# Fitting an antibody to an acidic face of acyl carrier protein

This site on bacterial acyl carrier protein mixes exposed hydrophobic side chains with aspartates and glutamates along a helix and the loop before it. A binder has to cover the greasy surface without stranding the neighbouring carboxylates, which are costly to take out of water. Ours is an antibody Fv. Its structures and changes in binding all come from computation, and none has been measured.

Target sequence: MPTLFERVRDVIVAQLKVKPEEVTPESHLIDDLRADSLDIVDLTIALEEAFSGDAEFEITEEDAENIRTVQDIIDFLREKGVPGD

Starting Fv: VH: EVQLVQSGAEVKKPGESLKISCKGSGYNFSDDIIGWVRQMPGKGLEWMGYIELKFSIIRYSEKFKVQVTISADKSISTAYLQWSSLKASDTAMYYCARIYFSFDRGYGYDVWGQGTLVTVSS VL: DIVMTQTPLSLSVTPGQPASISCRSSQSLVRSRGITLLHWYLQKPGQSPQLLIYEASKRFSGVPDRFSGSGSGTDFTLKISRVEAEDVGVYYCMQFLQYPFTFGQGTKVEIK

Structure prediction before any mutation:
């Protein structure tokens, strides 16, 4: 059964076209994973879809401004009721 | 009101350098993504690349990656397209355009500059 | 790269008659939330391109309702219900789904 981190990593890899080994909880989406603002919009939508079976939520523009690292994504998803780690 | 104003037409000779500009006004330009589009005489539109000013991220079409340099100066709300050595095949109209995006509406080009005609001939 | 193919490349229309332009993409342009990142632009003679239709079917502000867009997936159509003299120019479809962003070849619309 994949961990929440592993599930989030898989979404990030698919959306940003980065290698799985580049994605750690400490990875900065912009500085380390080289996401631009278009990528961030796409990633937020992909996260909503990937976790729609676990919880119902939307990532607002304000939420996205506060999401900088992979760990921030994990923390956000837990806050919205996604089970895991 | 959002506007993009480009520098004037250029007549150059092969081998000369050139830097054309696209100046934004009426909003906070430093948060924008500015793309460049080429239109060769009698031809269609070609995406060349873009710059996102906030994060200083530049993306190029592979076709143009080694032919031009995209840059910006946020302090004067200006994006640039630059050649180190022009060729006759660079003769074209060059447009800048703003990428509009939002979480609710998606994205695309919504504001275009007036174009800069670059003519390269001996 | 996503290839965008327009047909016809040129269209001559009697004023007041309908016009239809096709655009096909080499892969689906539908993204999550059902958003289709296909846009239509008009370049009138001597002018910059201007946005007409975004997300396949939505008219941009100020665009007359004689313009409509339809389609999904890979097959898209722009229709002008009654062509007027001000509608002459070159129409481009463009995908904004993935880098590099690409345009169709353009469809030149003229009045007979």
């Amino acid at each position: 059964m994949p961990t929440l981190f592993e599930r989030v990593r898989d979404v990030i890899v698919a959306q940003l076209k980065v290698k799985p080994e580049e994605v750690t909880p400490e990875s900065h989406l912009i500085d380390d994973l080289r996401a631009d603002s278009l990528d961030i919009v796409d990633l937020t939508i992909a996260l909503e879809e990937a976790f729609s079976g676990d919880a119902e939520f939307e990532i607002t523009e304000e939420d996205a401004e506060n999401i900088r690292t992979v760990q921030d994504i994990i923390d956000f998803l837990r806050e919205k009721g996604v089970p895991g780690d | 009101e959002v506007q993009l104003v480009q520098s004037g037409a250029e007549v150059k000779k092969p081998g000369e350098s050139l830097k054309i500009s696209c100046k934004g006004s009426g909003y906070n330009f430093s948060d924008d993504i500015i793309g460049w589009v080429r239109q060769m005489p009698g031809k269609g539109l070609e995406w060349m690349g873009y710059i996102e000013l906030k994060f200083s991220i530049i993306r190029y079409s592979e076709k143009f990656k080694v032919q031009v340099t995209i840059s910006a100066d946020k302090s004067i709300s200006t994006a640039y397209l630059q050649w180190s050595s022009l060729k006759a095949s660079d003769t074209a109209m060059y447009y800048c355009a703003r990428i509009y995006f939002s979480f609710d509406r998606g994205y695309g080009y919504d504001v275009w500059g007036q174009g800069t005609l670059v003519t390269v001939s001996s | 790269d996503i290839v965008m193919t327009q047909t016809p490349l040129s269209l001559s229309v009697t004023p007041g008659q309908p016009a239809s332009i096709s655009c096909r993409s080499s892969q689906s342009l539908v993204r999550s939330r059902g958003i289709t990142l296909l846009h239509w632009y008009l370049q009138k003679p001597g002018q910059s391109p201007q946005l007409l239709i975004y997300e396949a079917s939505k008219r941009f502000s100020g665009v007359p309702d004689r313009f409509s867009g339809s389609g999904s997936g890979t097959d898209f159509t722009l229709k002008i219900s009654r062509v007027e003299a001000e509608d002459v120019g070159v129409y481009y479809c463009m995908q904004f789904l993935q880098y590099p962003f690409t345009f169709g070849q353009g469809t030149k619309v003229e009045i007979k």

Binder residues carry a VH or VL prefix, and those without one belong to the target. Numbering runs sequentially along each chain and follows no antibody scheme. At the start, CDR-H2 sits over D36 and S37, CDR-H3 covers L38 and V41, and CDR-L1 reaches along the helix from D42 to E49.

## VH F101→I

Swapping this CDR-H3 phenylalanine for isoleucine gives a mutant predicted to bind more tightly than the start, and it becomes the running best. The smaller side chain gives up S37 but stays against L38 and V41. Around it, VH F103 leaves V41, E61 and A64, VH R105 gains a hydrogen bond to T44, and VH Y107 settles against V41 and D42. The benefit may lie in how the whole loop sits.

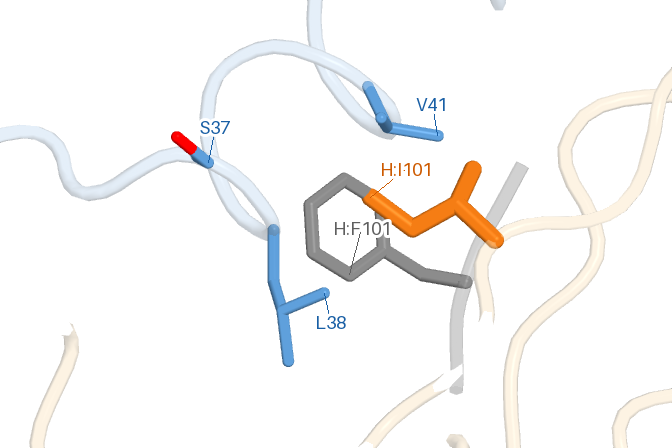
VH F101→I beside S37, L38 and V41, with the old side chain in gray, the new one in orange and target residues in blue. Each close-up shows one of several predicted models, with close polar atoms joined by dashes; the text follows the consensus of the predictions, so the two can differ.

## VH Y107→N

With asparagine replacing this CDR-H3 tyrosine, the Fv is predicted to bind more weakly, so tyrosine stays. The ring lies across L38, V41 and D42 and hydrogen-bonds to D42, whereas asparagine reaches only L38. VH I101 and VH R105 also lose V41, and VH R105 loses its bond to T44. A short polar side chain probably cannot cover this stretch of helix.

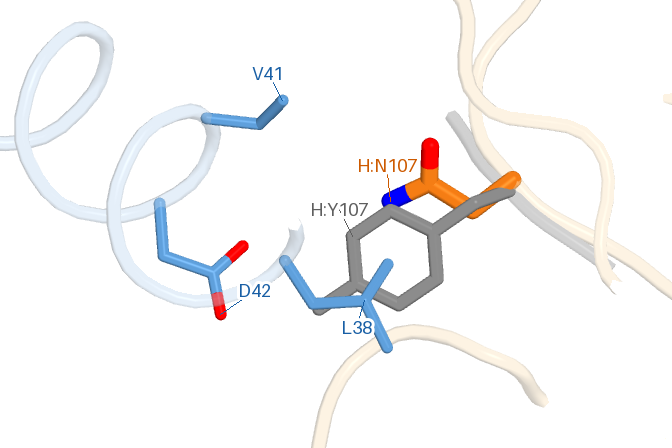
VH Y107→N with L38, V41 and D42.

## VL R31→W

Tryptophan at this CDR-L1 position is predicted to bind worse than the running best and is not kept. Arginine forms a salt bridge with D42 and leans on I45, while the indole lies against V41 and I45. VH R105 meanwhile loses V41, T44 and I45, and VH F103 moves onto V41 and T44. The lost charge is an obvious suspect, but the cost could instead come from the bulky ring disturbing CDR-H3.

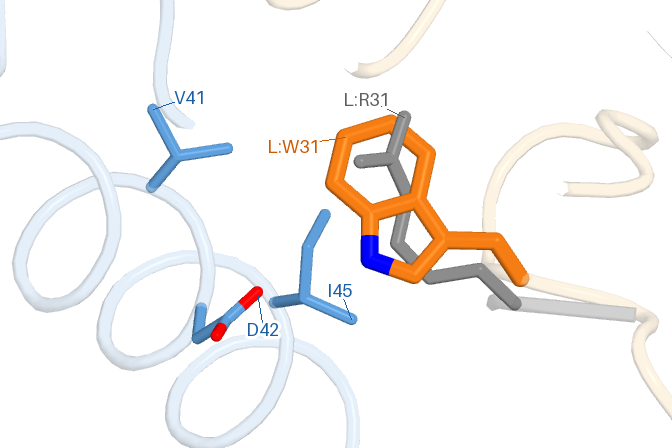
VL R31→W near V41, D42 and I45, with the old binder superimposed on the new pose.

## VL F96→M

This CDR-L3 mutant is predicted to bind better, and methionine is carried forward. Neither side chain makes a lasting contact with the target, and no contacts change elsewhere, so the interface offers no explanation. An effect on packing within the Fv is possible, though that is conjecture.

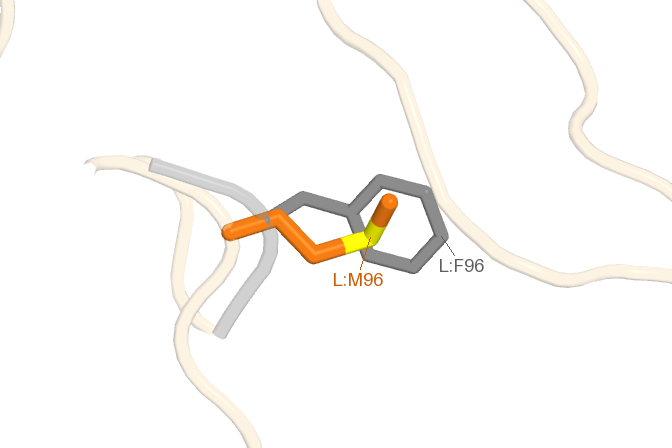
VL F96→M, with no target residue near enough to be drawn.

## VH E52→D

Shortened by a methylene at this CDR-H2 position, the Fv is predicted to bind more tightly and becomes the running best. Both acids hydrogen-bond to the side chain and backbone of S37, and both sit near the like charge of D36. Aspartate trades packing on S37 for packing on D36, and VH F55 now rests against both. The shorter reach seems to let the loop fit more closely while keeping its hydrogen bonds.

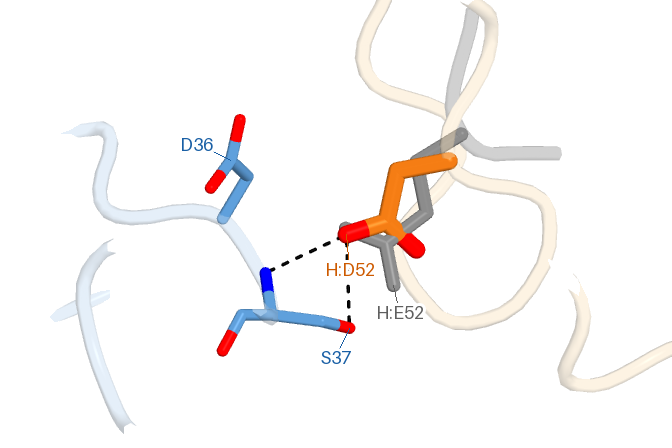
VH E52→D next to D36 and S37.

## VH Y50→L

Leucine in place of this CDR-H2 tyrosine is predicted to bind about as well, leaving the running best unchanged. Tyrosine hydrogen-bonds to D36 and touches D36 and L38, and leucine keeps none of this. However, VL Y99 picks up a hydrogen bond to D36, which may make up for the loss.

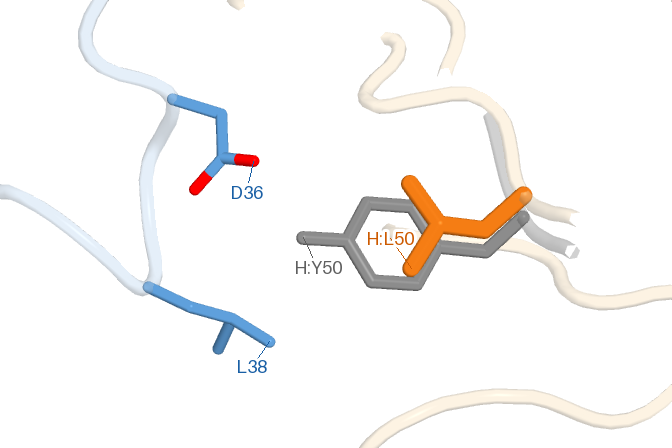
VH Y50→L with D36 and L38.

## VH G108→Y and VL Y99→I

These swaps, in CDR-H3 and CDR-L3 respectively, give a mutant predicted to bind better, and both are carried forward. VH position 108 has no persistent target contact as either glycine or tyrosine. VL Y99 only grazes D36, L38 and D39, and isoleucine makes no stable contact there. Elsewhere, VL R33 comes to lie against E49. That does little to explain the gain, and neither swap can be credited separately.

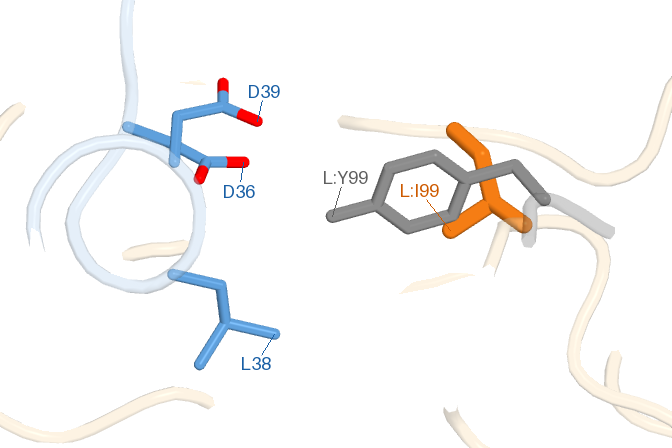
VL Y99→I near D36, L38 and D39.

## VH I33→S

Predicted binding is essentially unchanged with serine at this CDR-H1 position, and the running best keeps isoleucine. The swap removes a contact with L38 and adds nothing. That contact appears dispensable, perhaps because CDR-H3 and VH Y50 also cover L38.

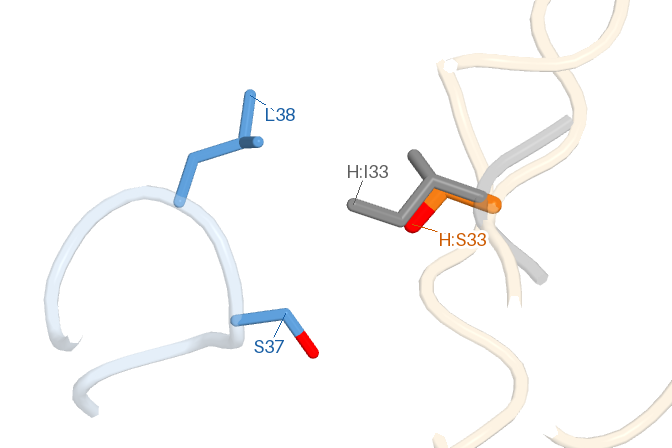
VH I33→S beside S37 and L38.

## VH D52→T

The threonine mutant in CDR-H2 is predicted to bind far more weakly and is set aside. Threonine still touches D36 but loses the hydrogen bonds to the side chain and backbone of S37, and VL R33 no longer rests on E49. Removing an acid from beside D36 should ease repulsion, yet the interaction with S37 is apparently worth much more.

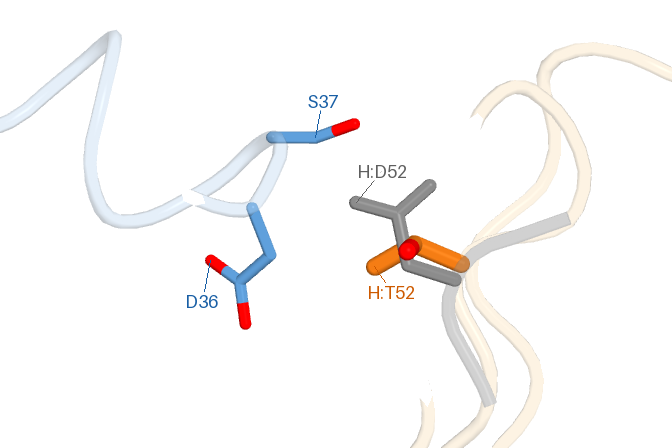
VH D52→T with D36 and S37.

## VH I33→Y

With tyrosine here in CDR-H1, the Fv is predicted to bind worse, so isoleucine stays. The ring keeps L38 and adds S37, and VH D52 also gains packing against S37. These added contacts do not account for the result. Since serine is tolerated, a reasonable guess is that a large ring crowds the region where VH D52 meets the target.

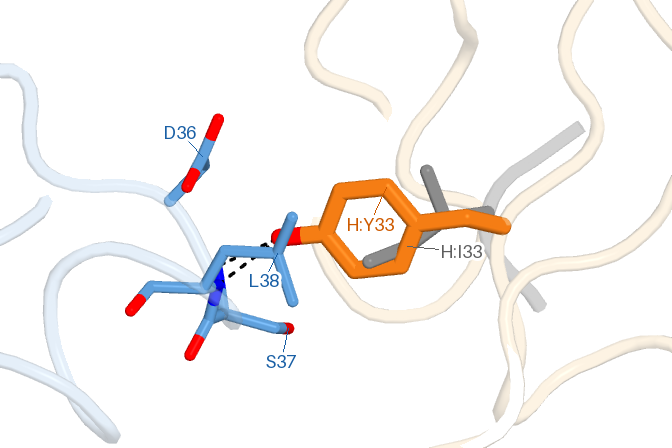
VH I33→Y alongside D36, S37 and L38.

## VH D52→Q

Glutamine in place of the CDR-H2 aspartate is predicted to bind far worse and is not kept. Unlike threonine, it preserves the hydrogen bonds to the side chain and backbone of S37, although VH F55 loses D36 and S37, and VL R33 loses its packing on E49. Extra length may contribute, but the similarly sized glutamate carried a smaller penalty in an earlier background. This suggests that the charge itself matters.

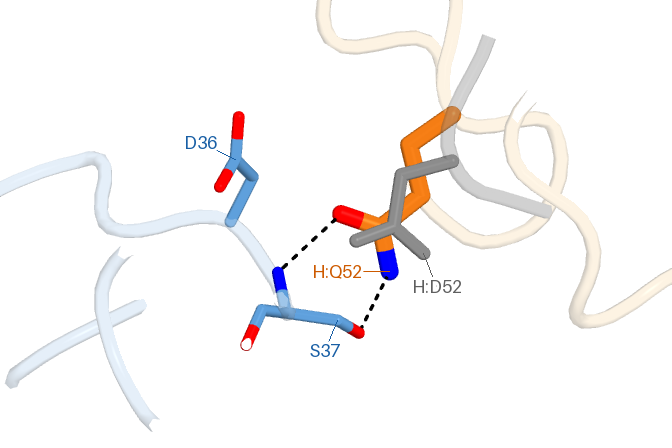
VH D52→Q next to D36 and S37.

## VL R31→I

This CDR-L1 mutant is predicted to bind about as tightly as the running best, which retains arginine. The salt bridge to D42 disappears, isoleucine only brushes I45, and VL R33 stops packing against E49. The salt bridge therefore seems to contribute little overall, and the tryptophan result is better read as a problem of bulk and the accompanying shift in CDR-H3.

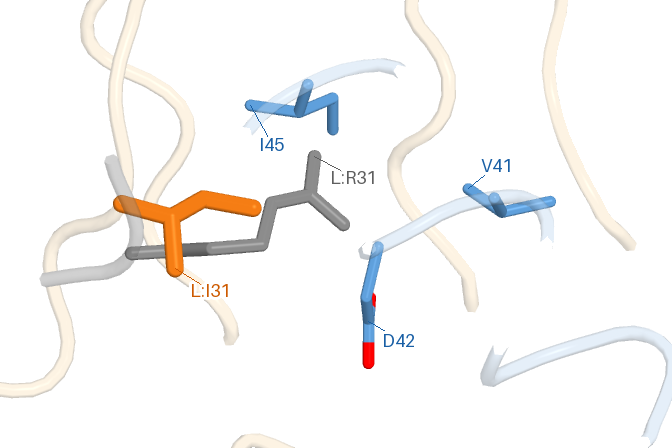
VL R31→I with V41, D42 and I45.

## VH D52→N

Swapping the CDR-H2 aspartate for its amide yields an Fv predicted to bind far more weakly, so aspartate remains. Asparagine keeps the hydrogen bond to the S37 side chain but loses the backbone bond and the packing on D36. With size nearly constant, the comparison points to the carboxylate. S37 lies at the start of a helix, where free backbone NH groups and the helix dipole generally welcome a negative charge. That would explain why both acids fare better than threonine, glutamine or asparagine.

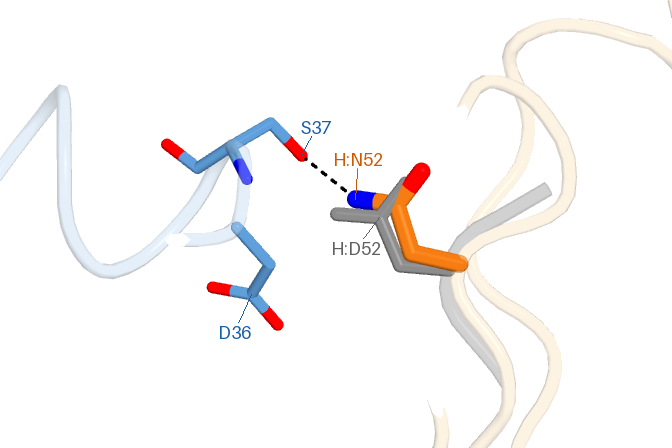
VH D52→N beside D36 and S37.

## VL S32→K

Lysine at this CDR-L1 position makes no real difference to predicted binding, and serine stays. Both residues touch E49, and lysine also reaches A46, but it forms no salt bridge. A flexible positive charge near an acidic surface may gain little if it remains surrounded by water.

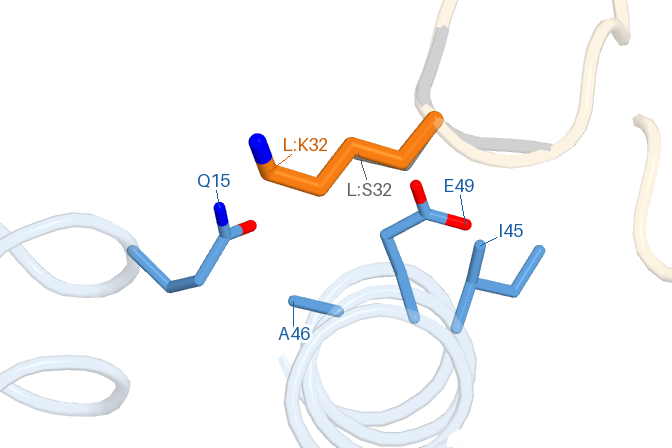
VL S32→K among Q15, I45, A46 and E49.

## VH Y107→F

Without the hydroxyl of this CDR-H3 tyrosine, the Fv is predicted to bind about equally well, and the running best stands. Phenylalanine loses the hydrogen bond to D42 but still lies across L38, V41 and D42. Set beside the asparagine mutant, this argues that the ring's coverage of the helix supplies most of the position's value.

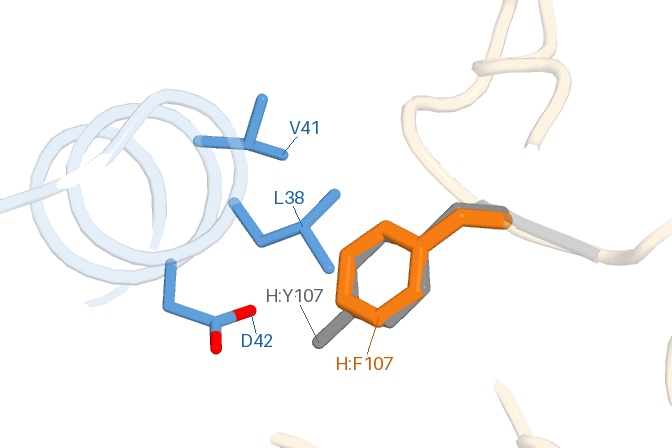
VH Y107→F against L38, V41 and D42.

## VH R59→Y and VH Y107→Q

Changed in both CDR-H2 and CDR-H3, this mutant is predicted to bind far worse, and neither swap is kept. VH R59 forms salt bridges with D36 and D39 and a hydrogen bond to the R34 backbone. Tyrosine offers only packing on D36 and a hydrogen bond to D39. VH Q107 holds on to L38 but loses V41 and D42, much as asparagine does. Both swaps plausibly hurt, but their shares cannot be separated.

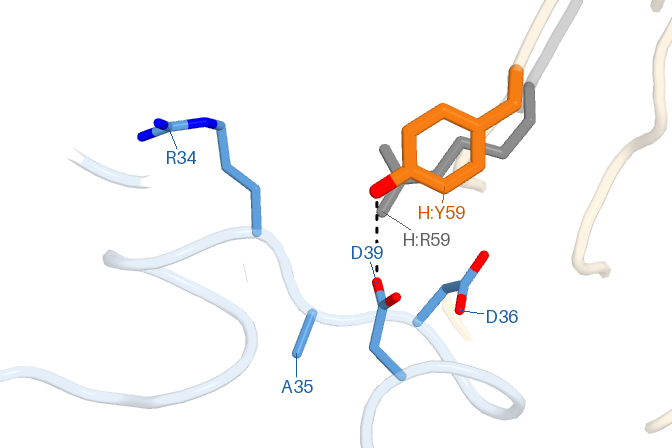
VH R59→Y with R34, A35, D36 and D39.

## VH I101→F

Returning phenylalanine to CDR-H3 gives a mutant predicted to bind more weakly, so isoleucine is retained. The ring regains S37, and VH F103 moves onto I40, V41 and T44, while VH R105 loses V41, I45 and its hydrogen bond to T44. The swap thus gives a consistent answer in both directions, supporting the idea that isoleucine lets the loop present VH R105 to the helix.

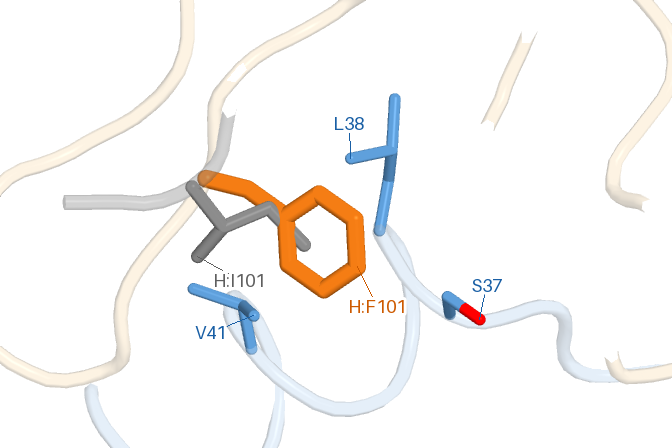
VH I101→F beside S37, L38 and V41.

## The resulting Fv

The best design overall carries VH E52→D, VH F101→I, VH G108→Y, VL F96→M and VL Y99→I. It is predicted to bind far more tightly than the start, and its interface is modelled with confidence.

Final Fv: VH: EVQLVQSGAEVKKPGESLKISCKGSGYNFSDDIIGWVRQMPGKGLEWMGYIDLKFSIIRYSEKFKVQVTISADKSISTAYLQWSSLKASDTAMYYCARIYISFDRGYYYDVWGQGTLVTVSS VL: DIVMTQTPLSLSVTPGQPASISCRSSQSLVRSRGITLLHWYLQKPGQSPQLLIYEASKRFSGVPDRFSGSGSGTDFTLKISRVEAEDVGVYYCMQMLQIPFTFGQGTKVEIK

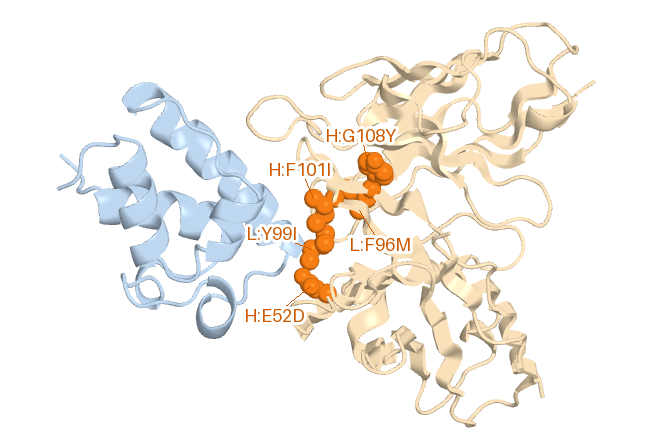
The whole final complex, with the target in pale blue, the binder in pale orange and side chains that differ from the start as orange spheres.

## What this target wants from a binder

The predictions most clearly favor a short carboxylate at VH position 52, hydrogen-bonded to S37 at the head of the helix despite the nearby D36. Glutamate serves less well, and every neutral replacement tried is much worse. Close by, VH R59 pairs with D36 and D39 and looks worth keeping, although it is never changed alone.

Over L38 and V41, the favored combination is isoleucine at VH position 101 and an aromatic ring at VH position 107, with or without a hydroxyl. In the best design, VH R105 lies along V41 and I45, hydrogen-bonds to T44 and forms a salt bridge with E48. VL R33 also pairs with E48, though neither arginine is tested directly. The predictions also favor VL M96 and the pairing of VH Y108 with VL I99, for reasons the contacts leave open.

Some visible contacts matter less than they appear to, since VH I33, VH Y50, VL R31 and VL S32 each accept a replacement with little predicted change. What the predictions advise against is neutralizing VH D52, trading the ring of VH Y107 for a polar amide, or placing bulky aromatics at VH positions 33 and 101 or VL position 31.